Researcher: The target is a YolD-like family protein from the Terrabacteria group, and the sequence we have may be only one domain of it. The binder is a 68-residue minibinder. Here are the starting sequences.

Target: ELYLQIKEDEKLCPMPILEQDELESIQYIIMDSARCDYAITVTWWQPVKEDLGKTCSMWGVVKWIDQNGRRIKLVNDEESQWIPMDRIVEVRA

Starting binder: DFDDDFDRFIEFLQQQVQQAQQQGSPSAEFWSRALEFLQRNRDYIRDEEDLNLFIFFFGELHRRRFRQ

Predicted structure:
Amino acid sequence: ELYLQIKEDEKLCPMPILEQDELESIQYIIMDSARCDYAITVTWWQPVKEDLGKTCSMWGVVKWIDQNGRRIKLVNDEESQWIPMDRIVEVRA
Amino acid sequence: DFDDDFDRFIEFLQQQVQQAQQQGSPSAEFWSRALEFLQRNRDYIRDEEDLNLFIFFFGELHRRRFRQ
């Protein structure tokens, strides 16, 4: 959270368009984190105005996959966040 | 028996791919890739809960790709 205060250098961008293999990789890693209880870094896009927005990142373990809400719950020692699945653009193990 | 349930689901997907190919649907490539992914990761998909999550994710991917 403290390191996110460098937002003044942020640049708005449209939502990234992903290829199917990138989306399949995201799916696999999210499920693997939830099954194997290891942390990953999730990057997702948030709309700001018009069709532009910014990306956000968080390191954590996928603790819940909420199918009805179409979101995942990412948890680390400091916080937890619900991330909409249709906004996820990158996952790093 | 889960292996039977998985095989039935694969057969269902194969039929959907054939129908989409005959109709010239842009979804044909998507489901063909999904079929390959499931078969490639069969050993990772151990029970109905695992399969249901993959089915859920493919539904989300399809919606995201073909926005409807």

Where on the target does the binder sit?

Modeller: On a surface built mostly from two helical stretches, Q20 to R35 and M85 to R87, with strand residues I65, D66, R70 and V89 beside them. It mixes nonpolar side chains such as L23, I30, M31, I65 and M85 with charged ones such as E24, D32, R35 and R70. The binder meets it with helices 2 and 3 and the loop between them. Everything I say about structure or binding is computed, not measured: the effects are plausible, but they remain predictions.

Researcher: Then take the starting design as the incumbent, and judge each mutant against whichever design is the incumbent at that point. Could you give me your verdict on R46D, in the loop: a help, a hindrance, or neither?

Modeller: A hindrance, by prediction. In the incumbent, the binder's R46 lies along the target's R35, despite their like charges. The mutant has no reliably modelled placement for D46, so its new contacts can't be read. Opposite charges should attract here, so the contacts don't explain the loss. R46 stays.

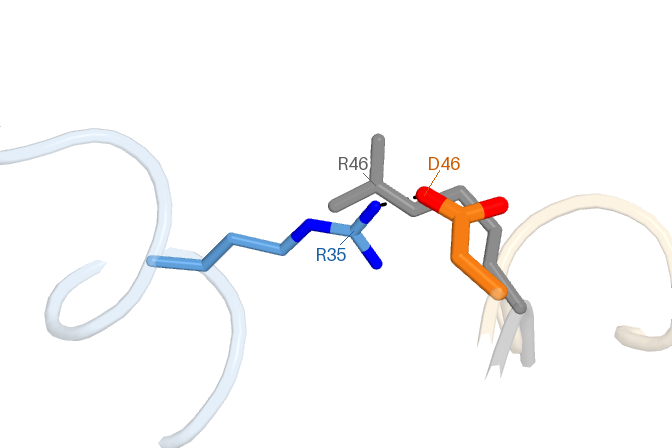
The R46D swap beside the target's R35, with the old side chain gray, the new one orange and the target's residues blue. The close-ups each come from a single predicted structure, whose polar contacts are dashed; some don't hold up in repeat predictions, and the text doesn't count them.

Researcher: Say we engineer F57D into helix 3. Gain, loss, or no real change in binding?

Modeller: Loss, and a large one in the predictions. F57 sits against the target's Q27, M31, I65 and M85. The mutant's pose is too uncertain to show what D57 touches, but a likely reason is that a charged side chain suits this largely nonpolar patch badly. F57 stays.

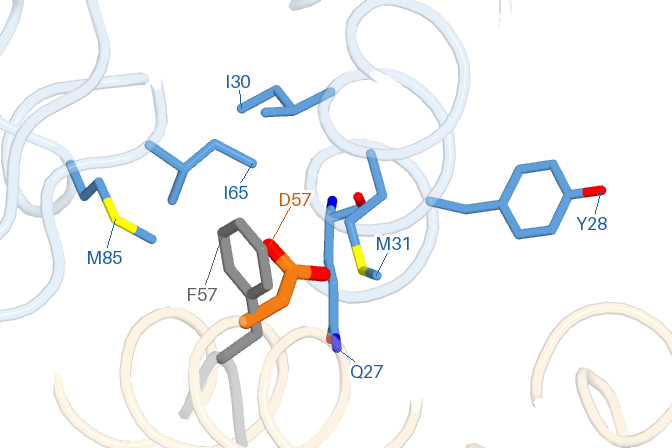
The F57D swap, laid onto the earlier design's pose, near the target's Q27, Y28, I30, M31, I65 and M85.

Researcher: How would binding shift if the binder took on R33Q in helix 2, with L53Y and F58M in helix 3?

Modeller: It would likely weaken, the model says. In the incumbent, R33 touches the target's Q20 and pairs its charge with E24, L53 covers M31 and Q67, and F58 lies on E24. None of the three new side chains is placed with confidence. The swaps come together, so the loss can't be pinned on any one of them. All three are dropped.

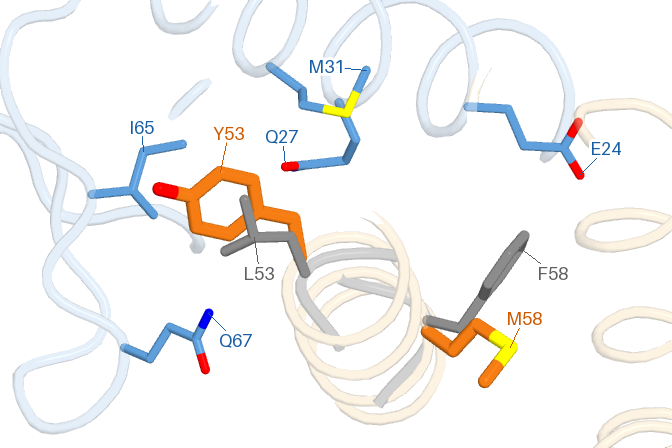
The L53Y and F58M swaps near the target's E24, Q27, M31, I65 and Q67.

Researcher: Your verdict on F54L, in helix 3: a help, a hindrance, or neither?

Modeller: Neither, really, as far as the predictions go. F54 rests on the target's Q27 and M31, and its backbone hydrogen-bonds to Q27. L54 keeps both side-chain contacts but not that backbone bond. Presumably leucine, also nonpolar, covers M31 well enough. With no improvement, F54 stays in the incumbent.

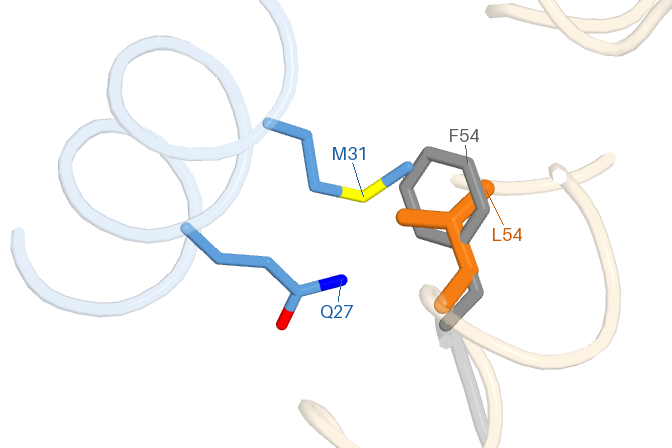
The F54L swap beside the target's Q27 and M31.

Researcher: Say we engineer R63S into helix 3. Gain, loss, or no real change?

Modeller: No real change is predicted. R63 lies against the target's R70, another positive charge, and S63 makes no lasting contact with the target. Losing that touch may cost little because the like charges gave it little value. Elsewhere, the binder's F30 lets go of the target's Q20, while F37, F57 and L61 each pick up a contact. The incumbent keeps R63.

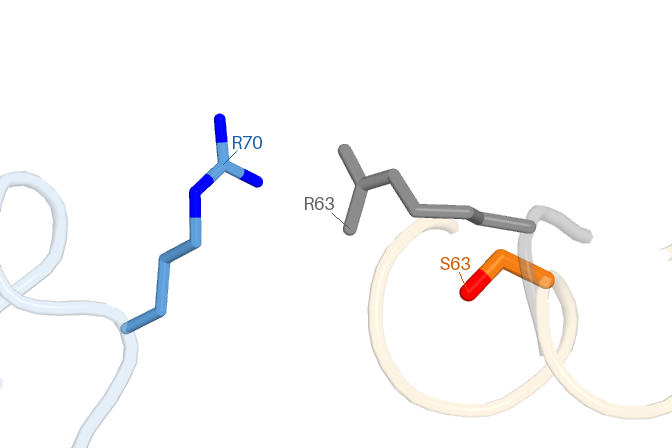
The R63S swap beside the target's R70.

Researcher: Back to position 57, this time with a larger aromatic. How would binding shift with F57W?

Modeller: It would probably weaken. F57 already fills the space against the target's Q27, M31, I65 and M85. W57 has no trustworthy placement in the model, so its contacts can't be compared. It is still aromatic, so its extra bulk may be the difficulty. F57 stays.

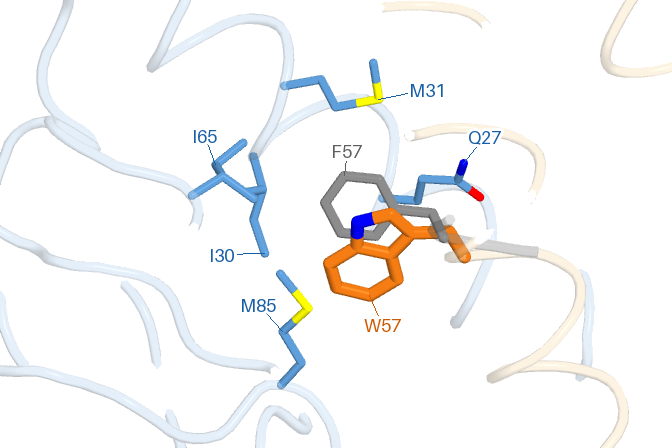
The F57W swap near the target's Q27, I30, M31, I65 and M85.

Researcher: Could you give me your verdict on three swaps in helix 3 together, F56W, E60R and R63L: a help, a hindrance, or neither?

Modeller: A hindrance, and a severe one by prediction. In the incumbent, F56 covers the target's Q67, R70 and M85, E60 forms a salt bridge with R70, and R63 lies near R70. The mutant's pose is unreliable. E60R would put a positive charge where a negative one pairs with R70, which makes it a suspect, but nothing here separates it from the other two. None is kept.

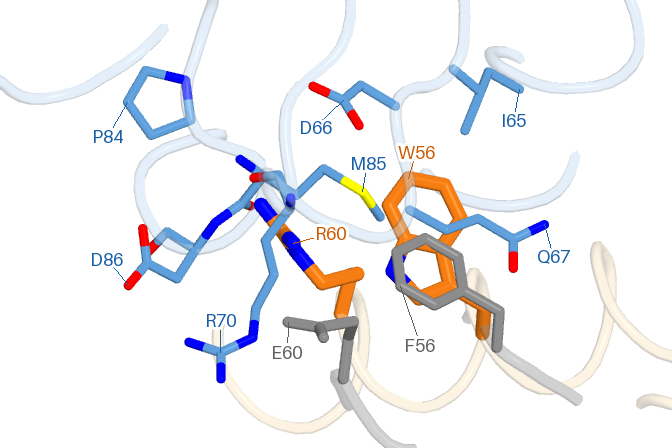
The E60R and F56W swaps, laid onto the earlier design's pose, near the target's I65, D66, Q67, R70, P84, M85 and D86.

Researcher: Say we engineer Y44F into helix 2. Gain, loss, or no real change?

Modeller: Gain, in the predictions. Y44 touches the target's Y28, D32 and R35 and hydrogen-bonds to D32. F44 gives up that bond, keeps all three neighbors and adds M31, and its backbone still hydrogen-bonds to R35. The less polar ring probably suits M31 better. The gain comes even though R33 loses its salt bridge with the target's E24. Y44F is carried forward, and this mutant is the new incumbent.

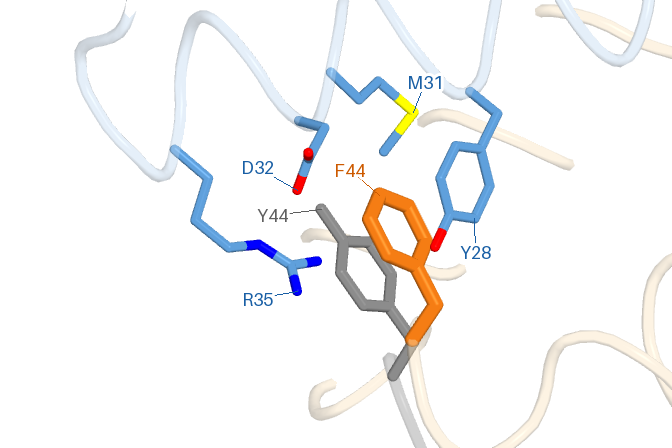
The Y44F swap near the target's Y28, M31, D32 and R35.

Researcher: With F44 in place, how would binding shift if the binder took on L53I in helix 3?

Modeller: It would likely weaken. L53 rests on the target's M31 and Q67, and I53 is modelled touching the same two. The one recorded difference is elsewhere: the binder's F57 loses its contact with the target's E24. That is thin evidence, and the contacts don't really explain the drop. L53 stays.

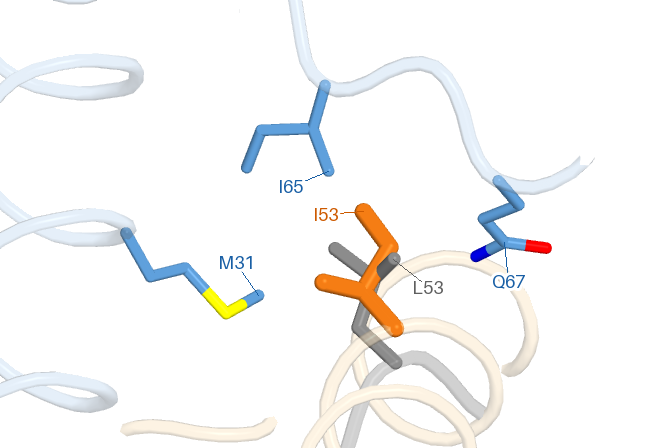
The L53I swap near the target's M31, I65 and Q67.

Researcher: Your verdict on R33H, in helix 2: a help, a hindrance, or neither?

Modeller: Neither, by prediction. In this incumbent R33 touches only the target's Q20, and H33 does the same. Around it, F30 loses its contacts with Q20, while the binder's R40 gains a salt bridge with the target's E24. With the direct contact unchanged, a flat result is unsurprising. R33 stays.

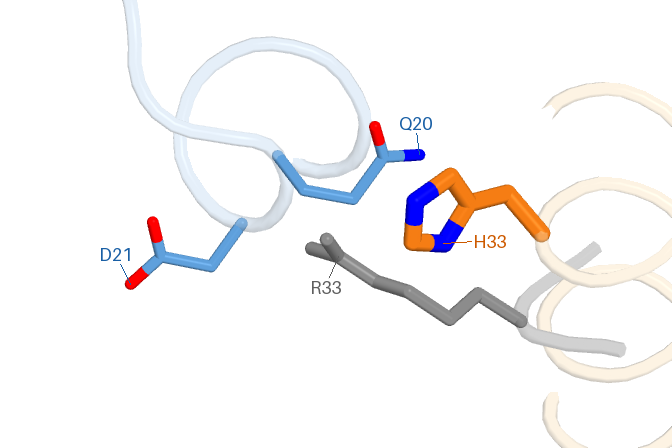
The R33H swap beside the target's Q20 and D21.

Researcher: Say we engineer in F12R in helix 1, with F56W and F58T in helix 3. Gain, loss, or no real change?

Modeller: Gain, the model predicts. Position 12 has no lasting contact with the target before or after. F56 touches Q67 and R70; W56 touches those plus I65 and M85. F58 lies on E24, whereas T58 hydrogen-bonds to Q27. The larger aromatic at 56 probably covers more of the target, but this mutant alone can't divide the credit. All three swaps are carried forward with Y44F in the new incumbent.

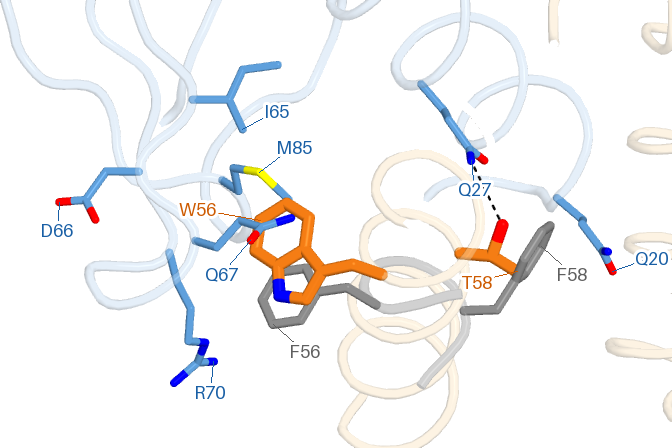
The F56W and F58T swaps near the target's Q20, Q27, I65, D66, Q67, R70 and M85.

Researcher: How would binding shift with R46M in the loop, plus R64K and R65K in helix 3?

Modeller: It would probably not shift. M46 makes only slight contact with the target's R35, and K65 has only a faint hold on L23, where the arginines had more. R64 touches L23 and D86 and hydrogen-bonds to the backbone of M85 and I88; K64 touches L18 and L23 and bonds to the backbone of D86. Both lysines keep the positive charge, which may be why so little changes. The incumbent keeps its arginines.

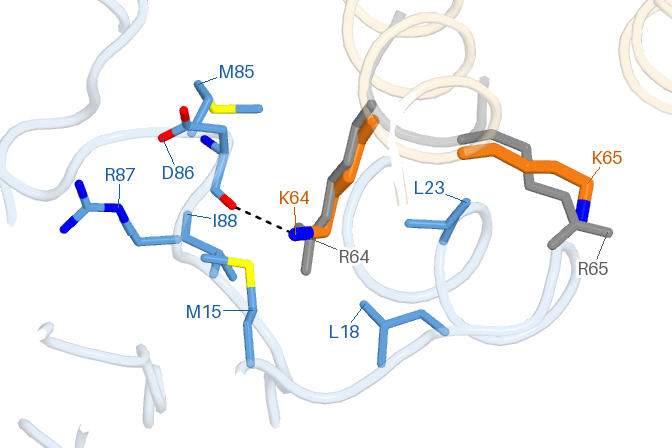
The R64K and R65K swaps near the target's M15, L18, L23, M85, D86, R87 and I88.

Researcher: Your verdict on F54Y, W56I and L61V, all in helix 3: a help, a hindrance, or neither?

Modeller: A hindrance, and a large one in the predictions. The incumbent's F54 touches the target's M31, W56 spans I65, Q67, R70 and M85, and L61 covers L23 and Q27. No new side chain has a dependable pose. W56I gives up an aromatic ring and L61V shortens a nonpolar side chain, but the three can't be told apart here. All are dropped.

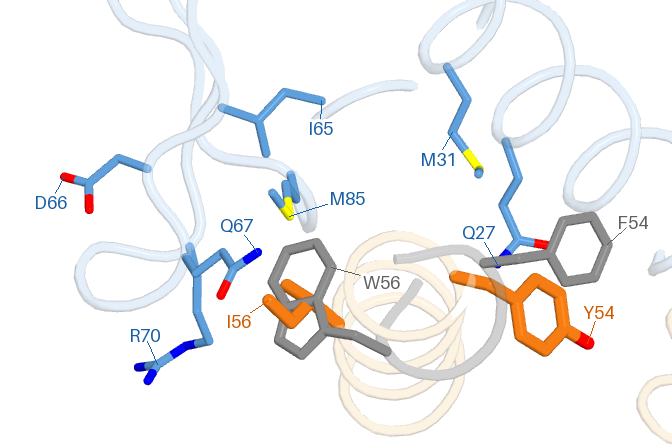
The W56I and F54Y swaps near the target's Q27, M31, I65, D66, Q67, R70 and M85.

Researcher: Say we engineer L61N alone. Gain, loss, or no real change?

Modeller: Loss, and a heavy one by prediction. L61 rests on the target's L23 and Q27. N61 still touches L23 and now hydrogen-bonds to Q27, yet that doesn't rescue it. A polar side chain is probably a poor partner for L23. Elsewhere F30 loses its packing on Q20, and F57 its contact with I30. L61 stays.

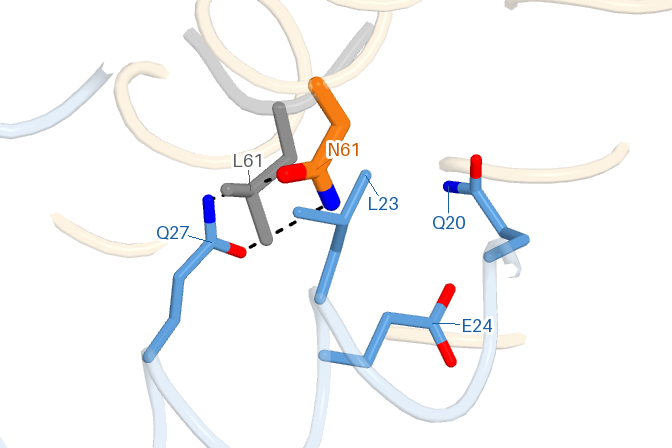
The L61N swap near the target's Q20, L23, E24 and Q27.

Researcher: How would binding shift if W56 went back to phenylalanine, as W56F?

Modeller: It would probably weaken, and by a lot. W56 reaches the target's I65, Q67, R70 and M85, while F56 keeps only Q67 and M85. The smaller ring likely covers less of the target. The binder's R40 also loses its salt bridge with E24. This isolates position 56: in this incumbent, the predictions clearly favor tryptophan over phenylalanine. W56 stays.

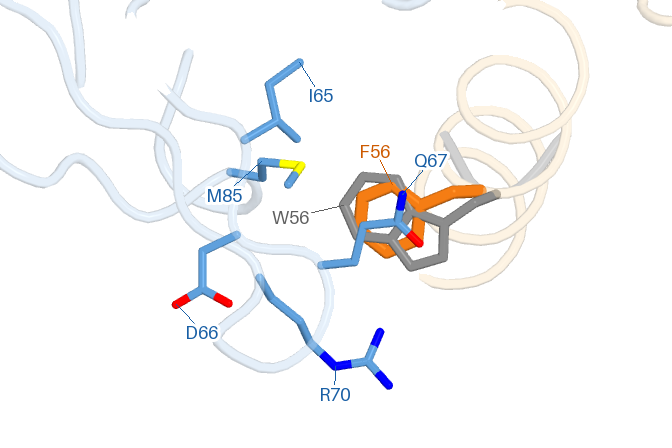
The W56F swap near the target's I65, D66, Q67, R70 and M85.

Researcher: Then your verdict on W56Y, which brings a hydroxyl: a help, a hindrance, or neither?

Modeller: A hindrance, again a large one as modelled. Y56 touches the target's Q67 and M85 and adds a hydrogen bond to the backbone of Q67, but it loses I65 and R70, just as F56 does. The new bond apparently doesn't make up for the smaller ring system. W56 stays.

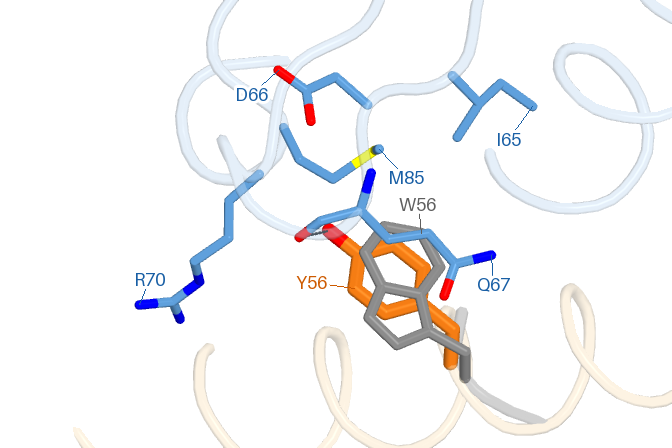
The W56Y swap near the target's I65, D66, Q67, R70 and M85.

Researcher: Say we engineer R65L into helix 3. Gain, loss, or no real change?

Modeller: Gain, by prediction. R65 touches the target's L23; L65 keeps that and adds Q20. A nonpolar side chain probably suits L23 better than a charged one. It comes out ahead although R40 loses its salt bridge with E24, and F54 and T58 lose their hydrogen bonds to Q27. R65L joins Y44F, F12R, F56W and F58T in the new incumbent.

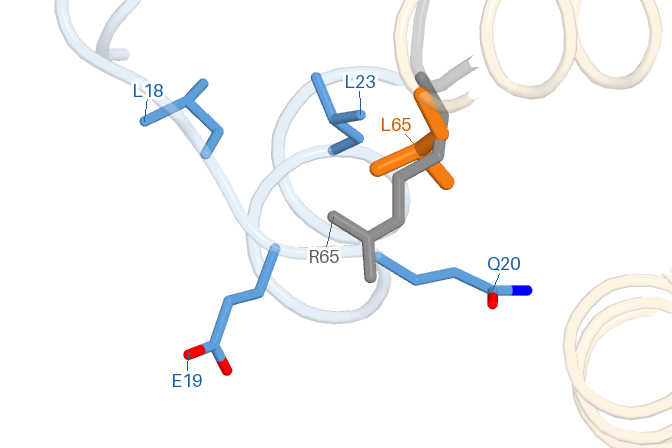
The R65L swap near the target's L18, E19, Q20 and L23.

Researcher: How would binding shift with F30I in helix 2, and F57Y and R64E in helix 3?

Modeller: It would likely weaken, severely. In the incumbent, F30 meets the target's Q20, F57 covers Q27, I30, M31 and M85, and R64 touches L23 and D86 and hydrogen-bonds to the backbone of I88. The mutant's placements aren't reliable. R64E would set a negative charge near the target's D86, a plausible problem, but the blame can't be divided. None is kept.

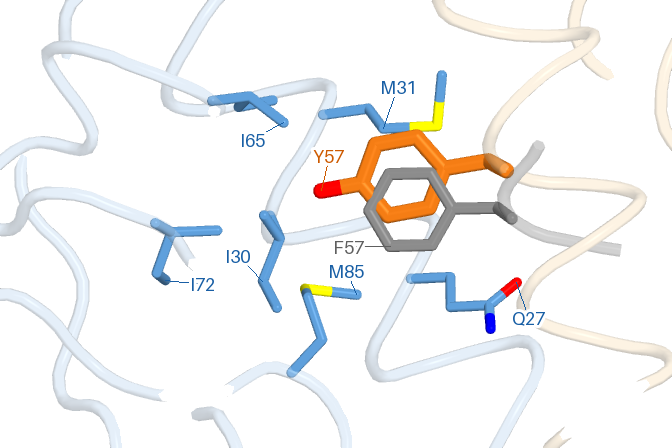
The F57Y swap near the target's Q27, I30, M31, I65, I72 and M85.

Researcher: Your verdict on F37Y in helix 2, with F57W and L61M in helix 3: a help, a hindrance, or neither?

Modeller: A hindrance, in the predictions. Y37 trades the target's E24 and Q27 for Y28. W57 keeps all of F57's contacts and adds I65, and M61 holds L23 and E24 as L61 does. Meanwhile N41 and F44 both lose Y28. F57W also falls short alone in the earlier background, so it may contribute, but this trio doesn't isolate it. The incumbent stands.

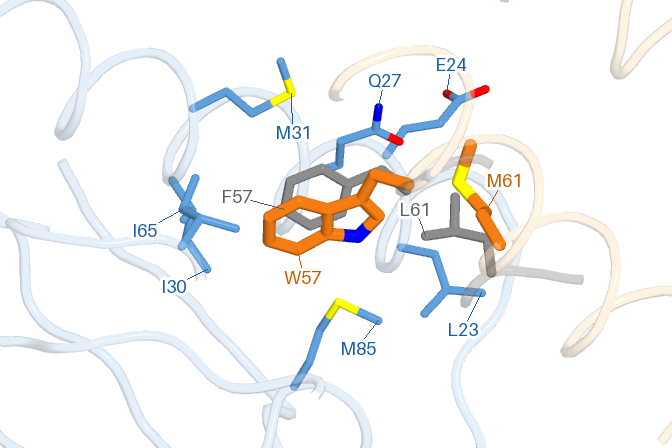
The F57W and L61M swaps near the target's L23, E24, Q27, I30, M31, I65 and M85.

Researcher: So which design is best overall?

Modeller: The incumbent carrying F12R, Y44F, F56W, F58T and R65L. It is predicted to bind far better than the starting design, and its modelled interface is confident.

Final binder: DFDDDFDRFIERLQQQVQQAQQQGSPSAEFWSRALEFLQRNRDFIRDEEDLNLFIWFTGELHRRLFRQ

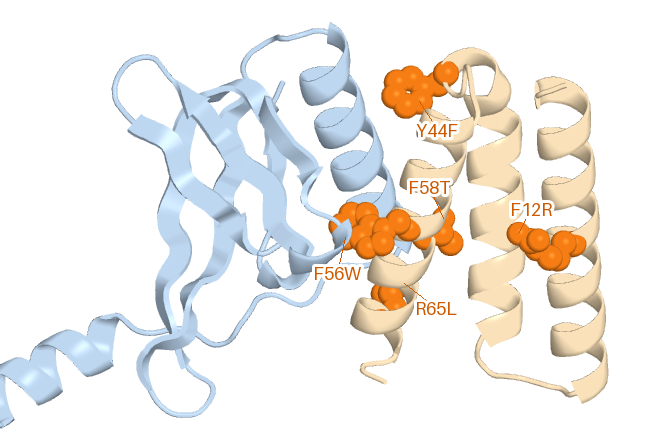
The whole final complex, with the target pale blue, the binder pale orange, and side chains that differ from the start shown as orange spheres.

Researcher: What does this target want from a binder, then?

Modeller: The predictions favor a nonpolar, largely aromatic core on helix 3, with charges at its edges. At 57, phenylalanine is preferred against the target's Q27, I30, M31 and M85: aspartate fares far worse and tryptophan worse, while tyrosine is tried only in company. At 56, tryptophan is the choice for spanning I65, Q67, R70 and M85, since phenylalanine and tyrosine each fall well short in the later design.

Researcher: And around that core?

Modeller: Leucine suits 61 and 65, facing the target's L23. Asparagine at 61 is strongly disfavored, even with a hydrogen bond to Q27. At 53, leucine beats isoleucine, though the contacts don't say why. Phenylalanine at 44 beats tyrosine, next to M31, and 54 accepts phenylalanine or leucine.

Researcher: Where do charges belong?

Modeller: D50 and E60 pair with the target's R35 and R70, and are worth keeping, though D50 is never varied and E60R is tried only alongside other swaps. R64 reaches D86 and the backbone of I88; lysine there looks tolerable in a mixed mutant, while glutamate is a doubtful bet. Positions 33 and 63 look forgiving, since R33H and R63S change little. Avoid aspartate at 46, even though the target's R35 is close by. Above all, the predictions advise against putting polar or charged side chains into the nonpolar core for the sake of one more hydrogen bond.